Researcher: The target is small ribosomal subunit protein eS24 from Methanothermobacter: MEIKITDEKENPLLSRTEIKFECLYHGEPTPKILEVKKKLVAMLNSDKDLLVVDALKPYFGEGKAKGYAKLYQDKKALEEIEQKHVIEKNLEEKMETEGEE

The starting minibinder is: GHLFRFFQRFRAPKRNLRRVVTGFIRIAKFIEEELEKYGTVKREIEAEDNTLVATFWDVDDPDNPELLGRMIMDIYDDSEDTYLFDLYINVN

This is the structural model for those sequences.
């Protein structure tokens, strides 16, 4: 899987950088959000806790997808602005459980 | 009937901009929660230059999203230390 960043736009009102990209995966299944996120974090030299992948929209029959990601300036901004389901899609596979109820 | 139709103009110190933006987002989350009583809702929050936009979509059919409405906040210079805010809400 290969990622090509097509646009980066600063958004100071929302304390984030907005990133448009294409994901290329010829002959393979559409990549999962977390696979894309890991590569984006590495490419951007960013903090995994501040980046969310919002959408990945495949082009039918082309082995590529259009993507949108957001890199926040701090965790408070991310938690205040993002939708819960977007945050949940971007959580790593396994989380520590504190065991409280 | 319309769930939310509202206009308000207000002023705040420029140093309070983040607090005002947080308020905008909290209102957008409230609207999303109310709309979710009637279906699957996607909320998008975007900003260009001096305008914040929250857009609400019905995505029960993900191939055919239906626009439910928008909340828009325009931000203007008012004085050396003050912004002027126009808040518009039009959501069904």

Modeller: Every structure and outcome here is a computed prediction, untested by experiment.

Researcher: What does E32F/L52R do to the binder?

Modeller: It comes out behind in the prediction, with no reliable placement on the target. Binder Leu52 originally rests against target Leu13 and Leu14, a greasy patch that probably suits a charged arginine poorly. The loss of Glu32, which grazes target Gln83, may also contribute.

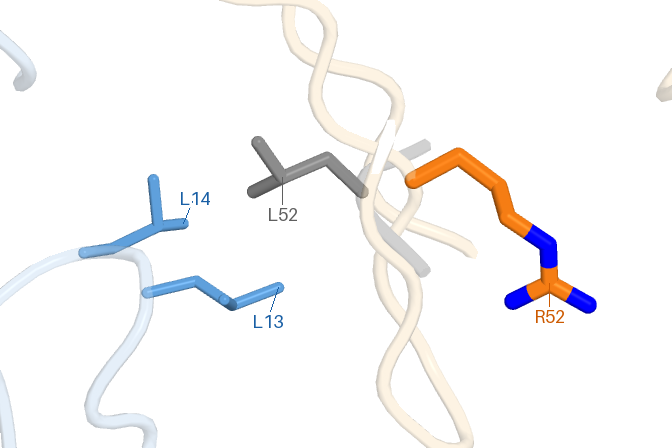
L52R by target Leu13 and Leu14, with old side chains gray, new ones orange and target residues blue. Only one of the repeated predictions is pictured each time, with dashes for its possible hydrogen bonds; a bond that most other predictions lack is treated as absent in the text.

Researcher: And G23A/K29R?

Modeller: That strongly outperforms the start in silico and becomes the template. Arg29 only brushes target Glu79 and Glu80, whereas Lys29 hydrogen-bonds to the Glu80 backbone. Binder Val41 gains a backbone hydrogen bond to target Gln83. Position 23 makes no lasting contact either way, though alanine may stabilize the first helix better than glycine.

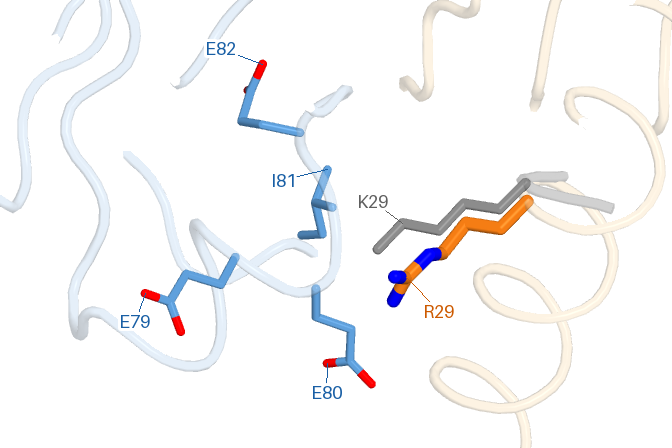
K29R near target Glu79 to Glu82.

Researcher: How about F24W/R29K?

Modeller: It underperforms in silico. Neither aromatic residue at 24 engages the target, and both basic residues at 29 merely skim its Glu79 and Glu80, so the contacts leave this unexplained.

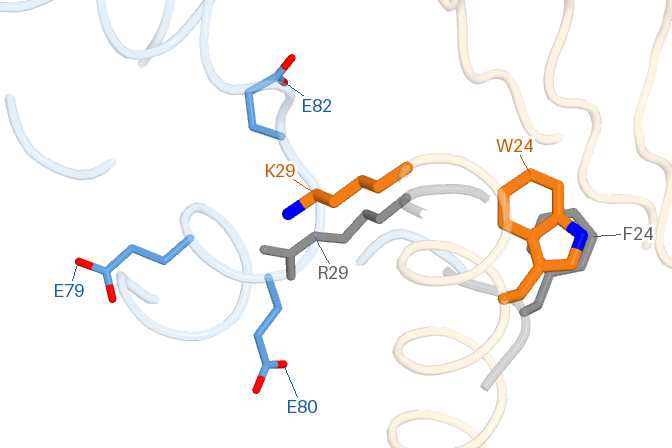
F24W/R29K with target Glu79, Glu80 and Glu82.

Researcher: What happens with E32V/A47G?

Modeller: It is expected to reduce affinity sharply. Gly47, in the binder's second strand, keeps the backbone hydrogen bond to target Asn11 but loses alanine's packing against Leu13 and Leu14. Val32 gives up the template glutamate's hydrogen bond and packing with target Gln83, and Val41's bond there disappears. These losses seem to outweigh a salt bridge gained between binder Arg18 and target Asp74.

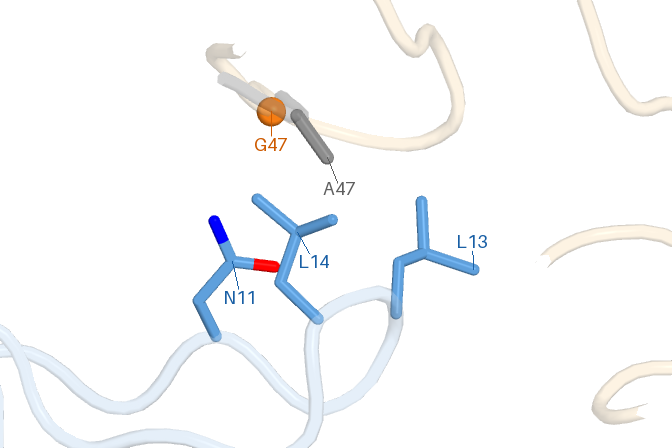
A47G beside target Asn11, Leu13 and Leu14.

Researcher: And E46I/E48K?

Modeller: This variant comes out behind in the prediction. Reversing the charge at 48 removes a salt bridge to target Lys9, a plausible cause. Ile46, like the glutamate, hardly reaches target Leu14 and Arg16, while binder Val21 loses its packing on target Leu13.

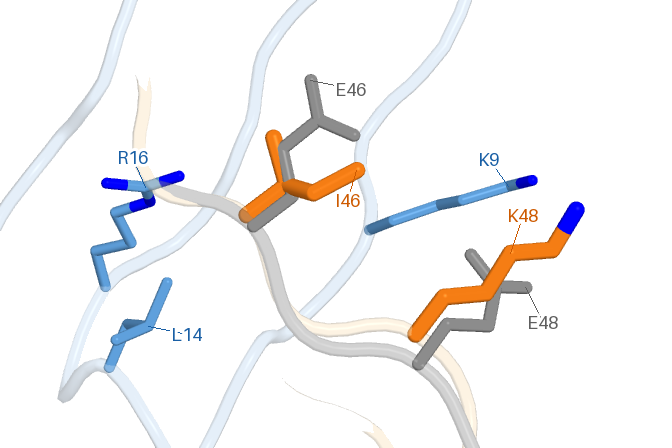
E46I/E48K with target Lys9, Leu14 and Arg16.

Researcher: What about L17P/E32R?

Modeller: It underperforms severely in silico, and its pose is uncertain. In the template, Leu17 leans on target Leu13 and Glu32 hydrogen-bonds to target Gln83. Proline lacks a backbone NH and could distort the first helix, but either mutation may be responsible.

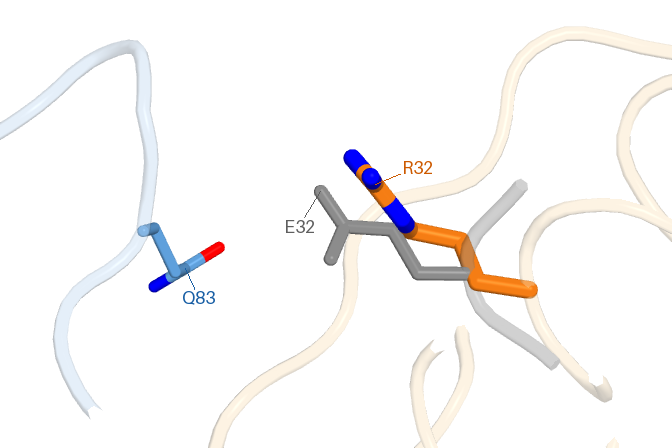
E32R near target Gln83.

Researcher: How does I75Y/D78L fare?

Modeller: It is expected to enhance affinity, and both mutations join the template. Ile75, in the fourth strand, scarcely reaches target Leu13, whereas the larger tyrosine packs against it, plausibly covering more nonpolar surface. Binder Leu52 loses its packing on target Leu14. Position 78 has no stable contact before or after, though it could act through the fold.

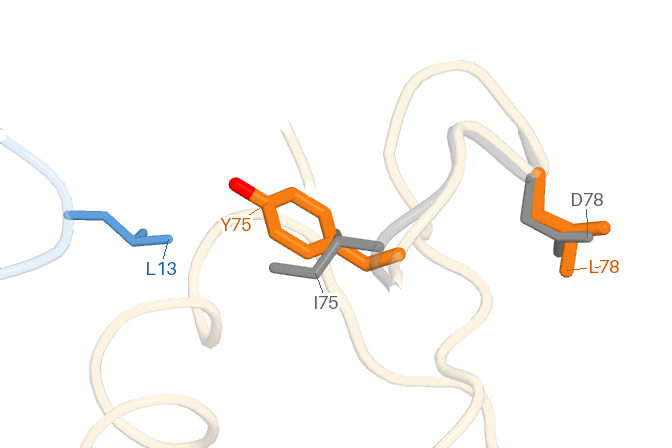
I75Y/D78L with target Leu13.

Researcher: And K42R/E44R?

Modeller: It comes out about level in the prediction, so the template stays. Arg42 lies against target His85, where lysine only grazed Asp54 and Gln83. Position 44, previously unengaged, gains a salt bridge to target Asp54 but approaches the positive Lys70, and binder Arg43 stops packing on target Gln83. Gains and costs may cancel.

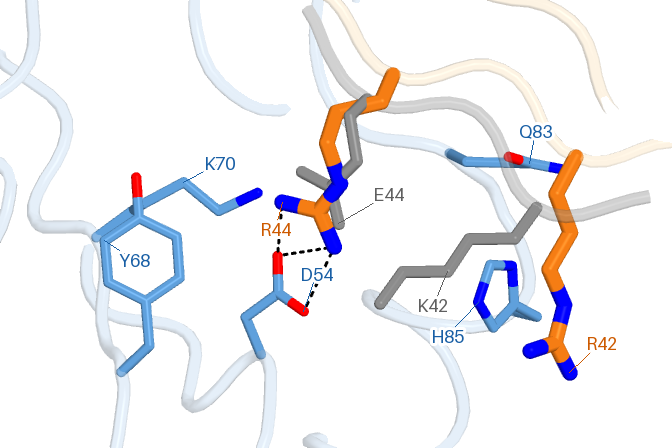
K42R/E44R near target Asp54, Lys70, Gln83 and His85.

Researcher: What does I25R/R43S give?

Modeller: A large drop in expected affinity, with no dependable pose. The template's Ile25 nestles against target Glu80 and Ile81, while Arg43 hydrogen-bonds to the Ile81 backbone and both bonds to and packs against Gln83. Arginine probably fits the first spot poorly, and serine lacks the reach for the second.

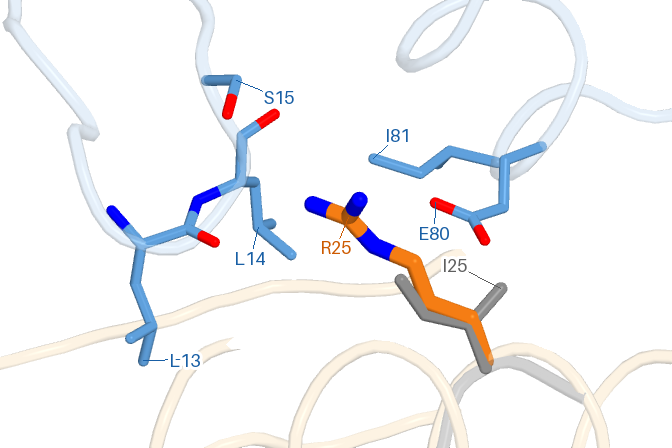
I25R laid onto the template's pose, near target Leu13, Leu14, Glu80 and Ile81.

Researcher: And R43H/E44R?

Modeller: It comes out far behind in the prediction. His43 loses arginine's hydrogen bonds and only grazes target Gln83, which binder Glu32 and Val41 also release. Arg44 packs on Gln83 and again pairs with target Asp54 near Lys70. Since E44R also appears in a neutral variant, losing Arg43 is the likelier cause.

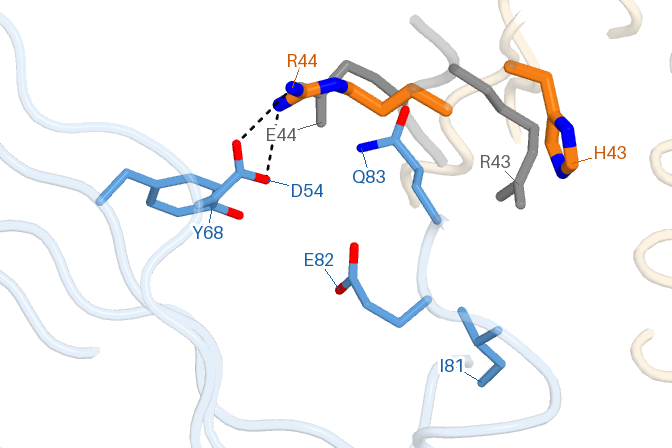
R43H/E44R with target Asp54, Ile81 and Gln83.

Researcher: What about E32Q/Y38D?

Modeller: It underperforms the template in silico. Gln32 retains the hydrogen bond to target Gln83 but not the packing, and Val41's backbone bond goes. Position 38 stays off the target, although aspartate could weaken the binder's helix there.

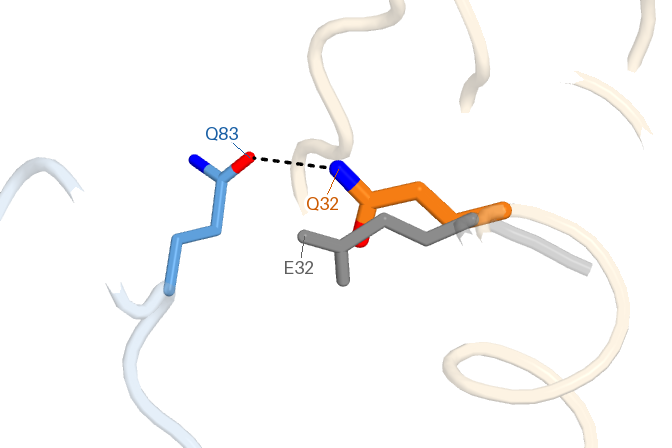
E32Q beside target Gln83.

Researcher: How does E44Q/A47I do?

Modeller: Affinity is expected to fall. Ile47 still packs against target Leu13 and Leu14, but its backbone hydrogen bond moves from Asn11 to Lys9, and binder Tyr75 loses Leu13. The extra bulk may shift the strand. Position 44 remains unengaged.

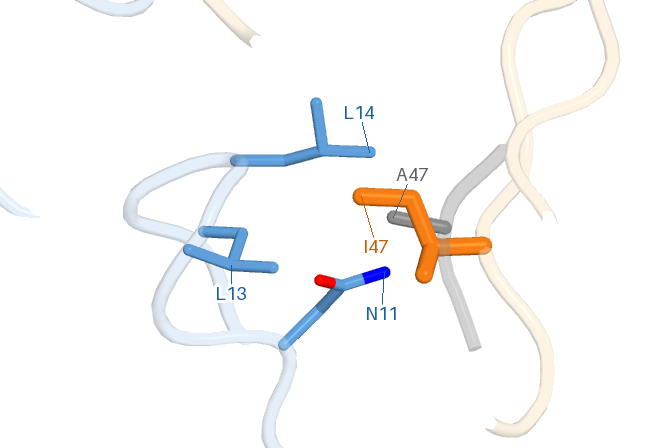
A47I by target Asn11, Leu13 and Leu14.

Researcher: And V41T/E48L?

Modeller: That comes out behind in the prediction. Thr41 preserves the backbone bond to target Gln83, but uncharged Leu48 cannot pair with target Lys9. Both variants that lose this salt bridge suffer, suggesting it matters, though neither isolates it.

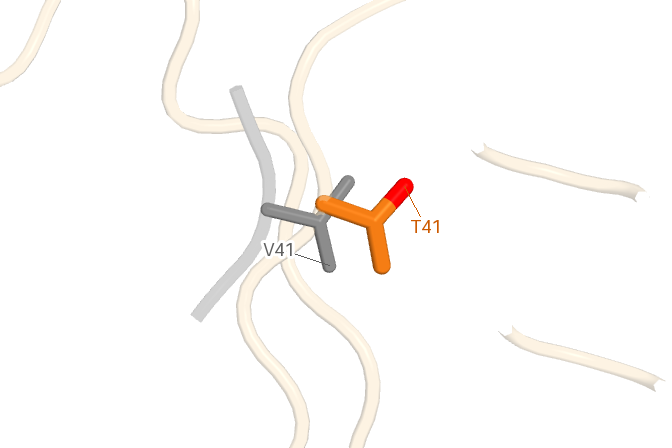
V41T, with no target residue near enough to draw.

Researcher: What happens with T22L/E32S?

Modeller: It outperforms in silico and becomes the template. Leu22 packs against target Glu80, which threonine only brushed. Ser32 gives up glutamate's contacts with target Gln83, but binder Glu36 now hydrogen-bonds there, and binder Arg26 and Arg29 both form salt bridges to Glu80. The helix seems to settle differently, with neither mutation clearly responsible. Glu32 is therefore replaceable, at least alongside Leu22.

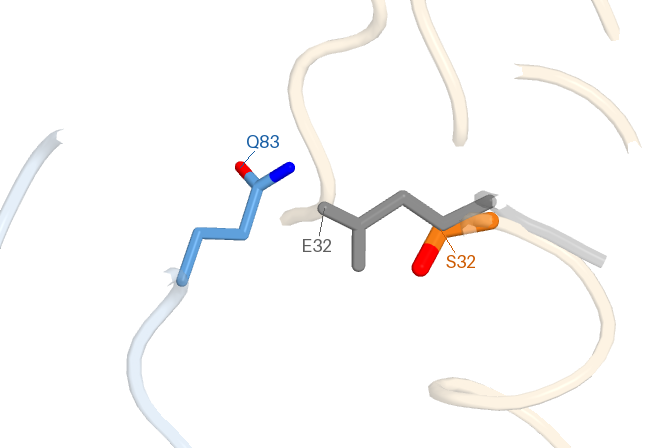
E32S near target Gln83.

Researcher: And L22F/Y75H?

Modeller: It is expected to reduce affinity. Phe22 and His75 keep their predecessors' packing on target Glu80 and Leu13, respectively. Binder Arg18 gains a salt bridge to target Asp74, but Arg26 nears the positive target Lys76. That repulsion, or histidine's more polar ring against leucine, may be the cost.

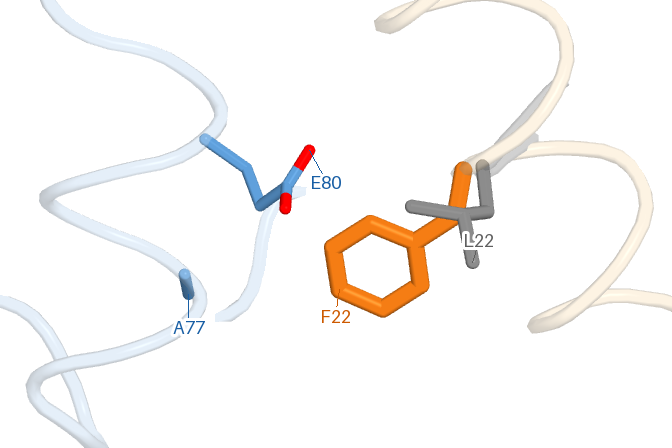
L22F near target Ala77 and Glu80.

Researcher: What about R43V/I45F?

Modeller: It underperforms heavily in silico. Backbone bonds from 43 to target Gln83 and from 45 to target Arg16 survive. However, Val43 loses arginine's bonds to the target's Ile81 and Glu82 backbone and its packing on Gln83, while Phe45 loses isoleucine's packing on Leu14 and Ile81. Binder Arg29 takes up backbone bonds to target residues 80 to 82, but both Glu80 salt bridges vanish, as does Ile25's packing there. Strand pairing alone seems insufficient.

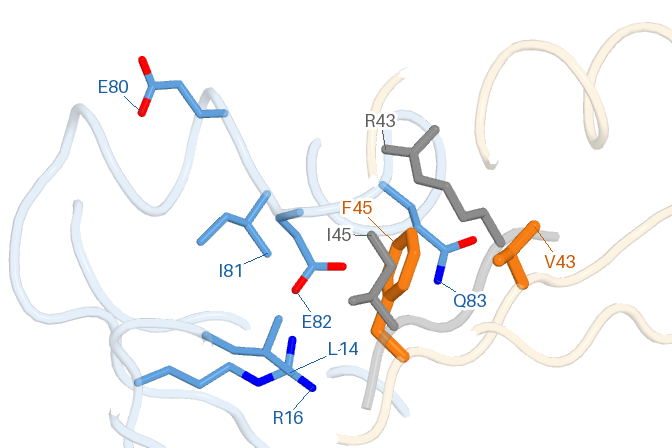
R43V/I45F with target Leu14, Arg16 and Glu80 to Gln83.

Researcher: Which design is best overall?

Modeller: The one carrying T22L/G23A/K29R/E32S/I75Y/D78L, which comes out far ahead of the start in the prediction, with a confidently modelled interface: GHLFRFFQRFRAPKRNLRRVVLAFIRIARFISEELEKYGTVKREIEAEDNTLVATFWDVDDPDNPELLGRMIMDYYDLSEDTYLFDLYINVN

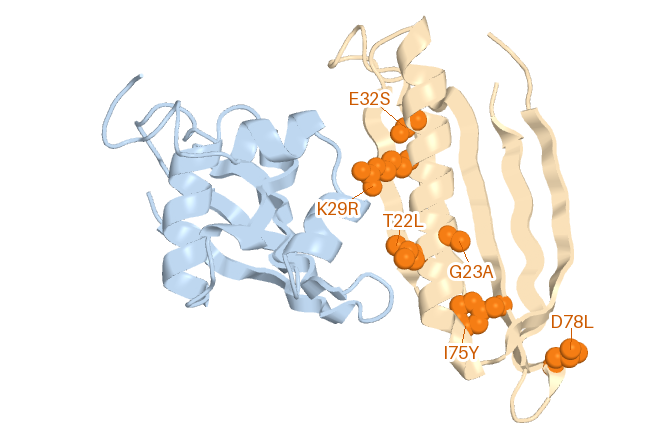
The final complex, with the target pale blue, the binder pale orange and side chains changed from the start as orange spheres.

Researcher: So what does this target want from a binder?

Modeller: The predictions favor hydrophobic cover for target Leu13, Leu14 and Ile81, supplied by binder Leu17, Val21, Ile25, Ile45, Ala47 and Tyr75. Fit appears to matter, with alanine preferred to glycine or isoleucine at 47, and isoleucine to phenylalanine at 45. The binder's second strand makes backbone bonds to target Asn11, Arg16 and Gln83. Its side chains add a long arginine at 43 to reach the target's Ile81 and Glu82 backbone, and an acid at 48 for target Lys9. From the helix, Leu22 packs on target Glu80, Arg26 and Arg29 complement its charge, and Glu36 bonds to target Gln83.

With mutations always paired, individual roles remain inferences. Still, the predictions argue against shortening Arg43, removing the acid at 48, placing proline at 17, or putting charges at 25 or 52 beside the hydrophobic patch.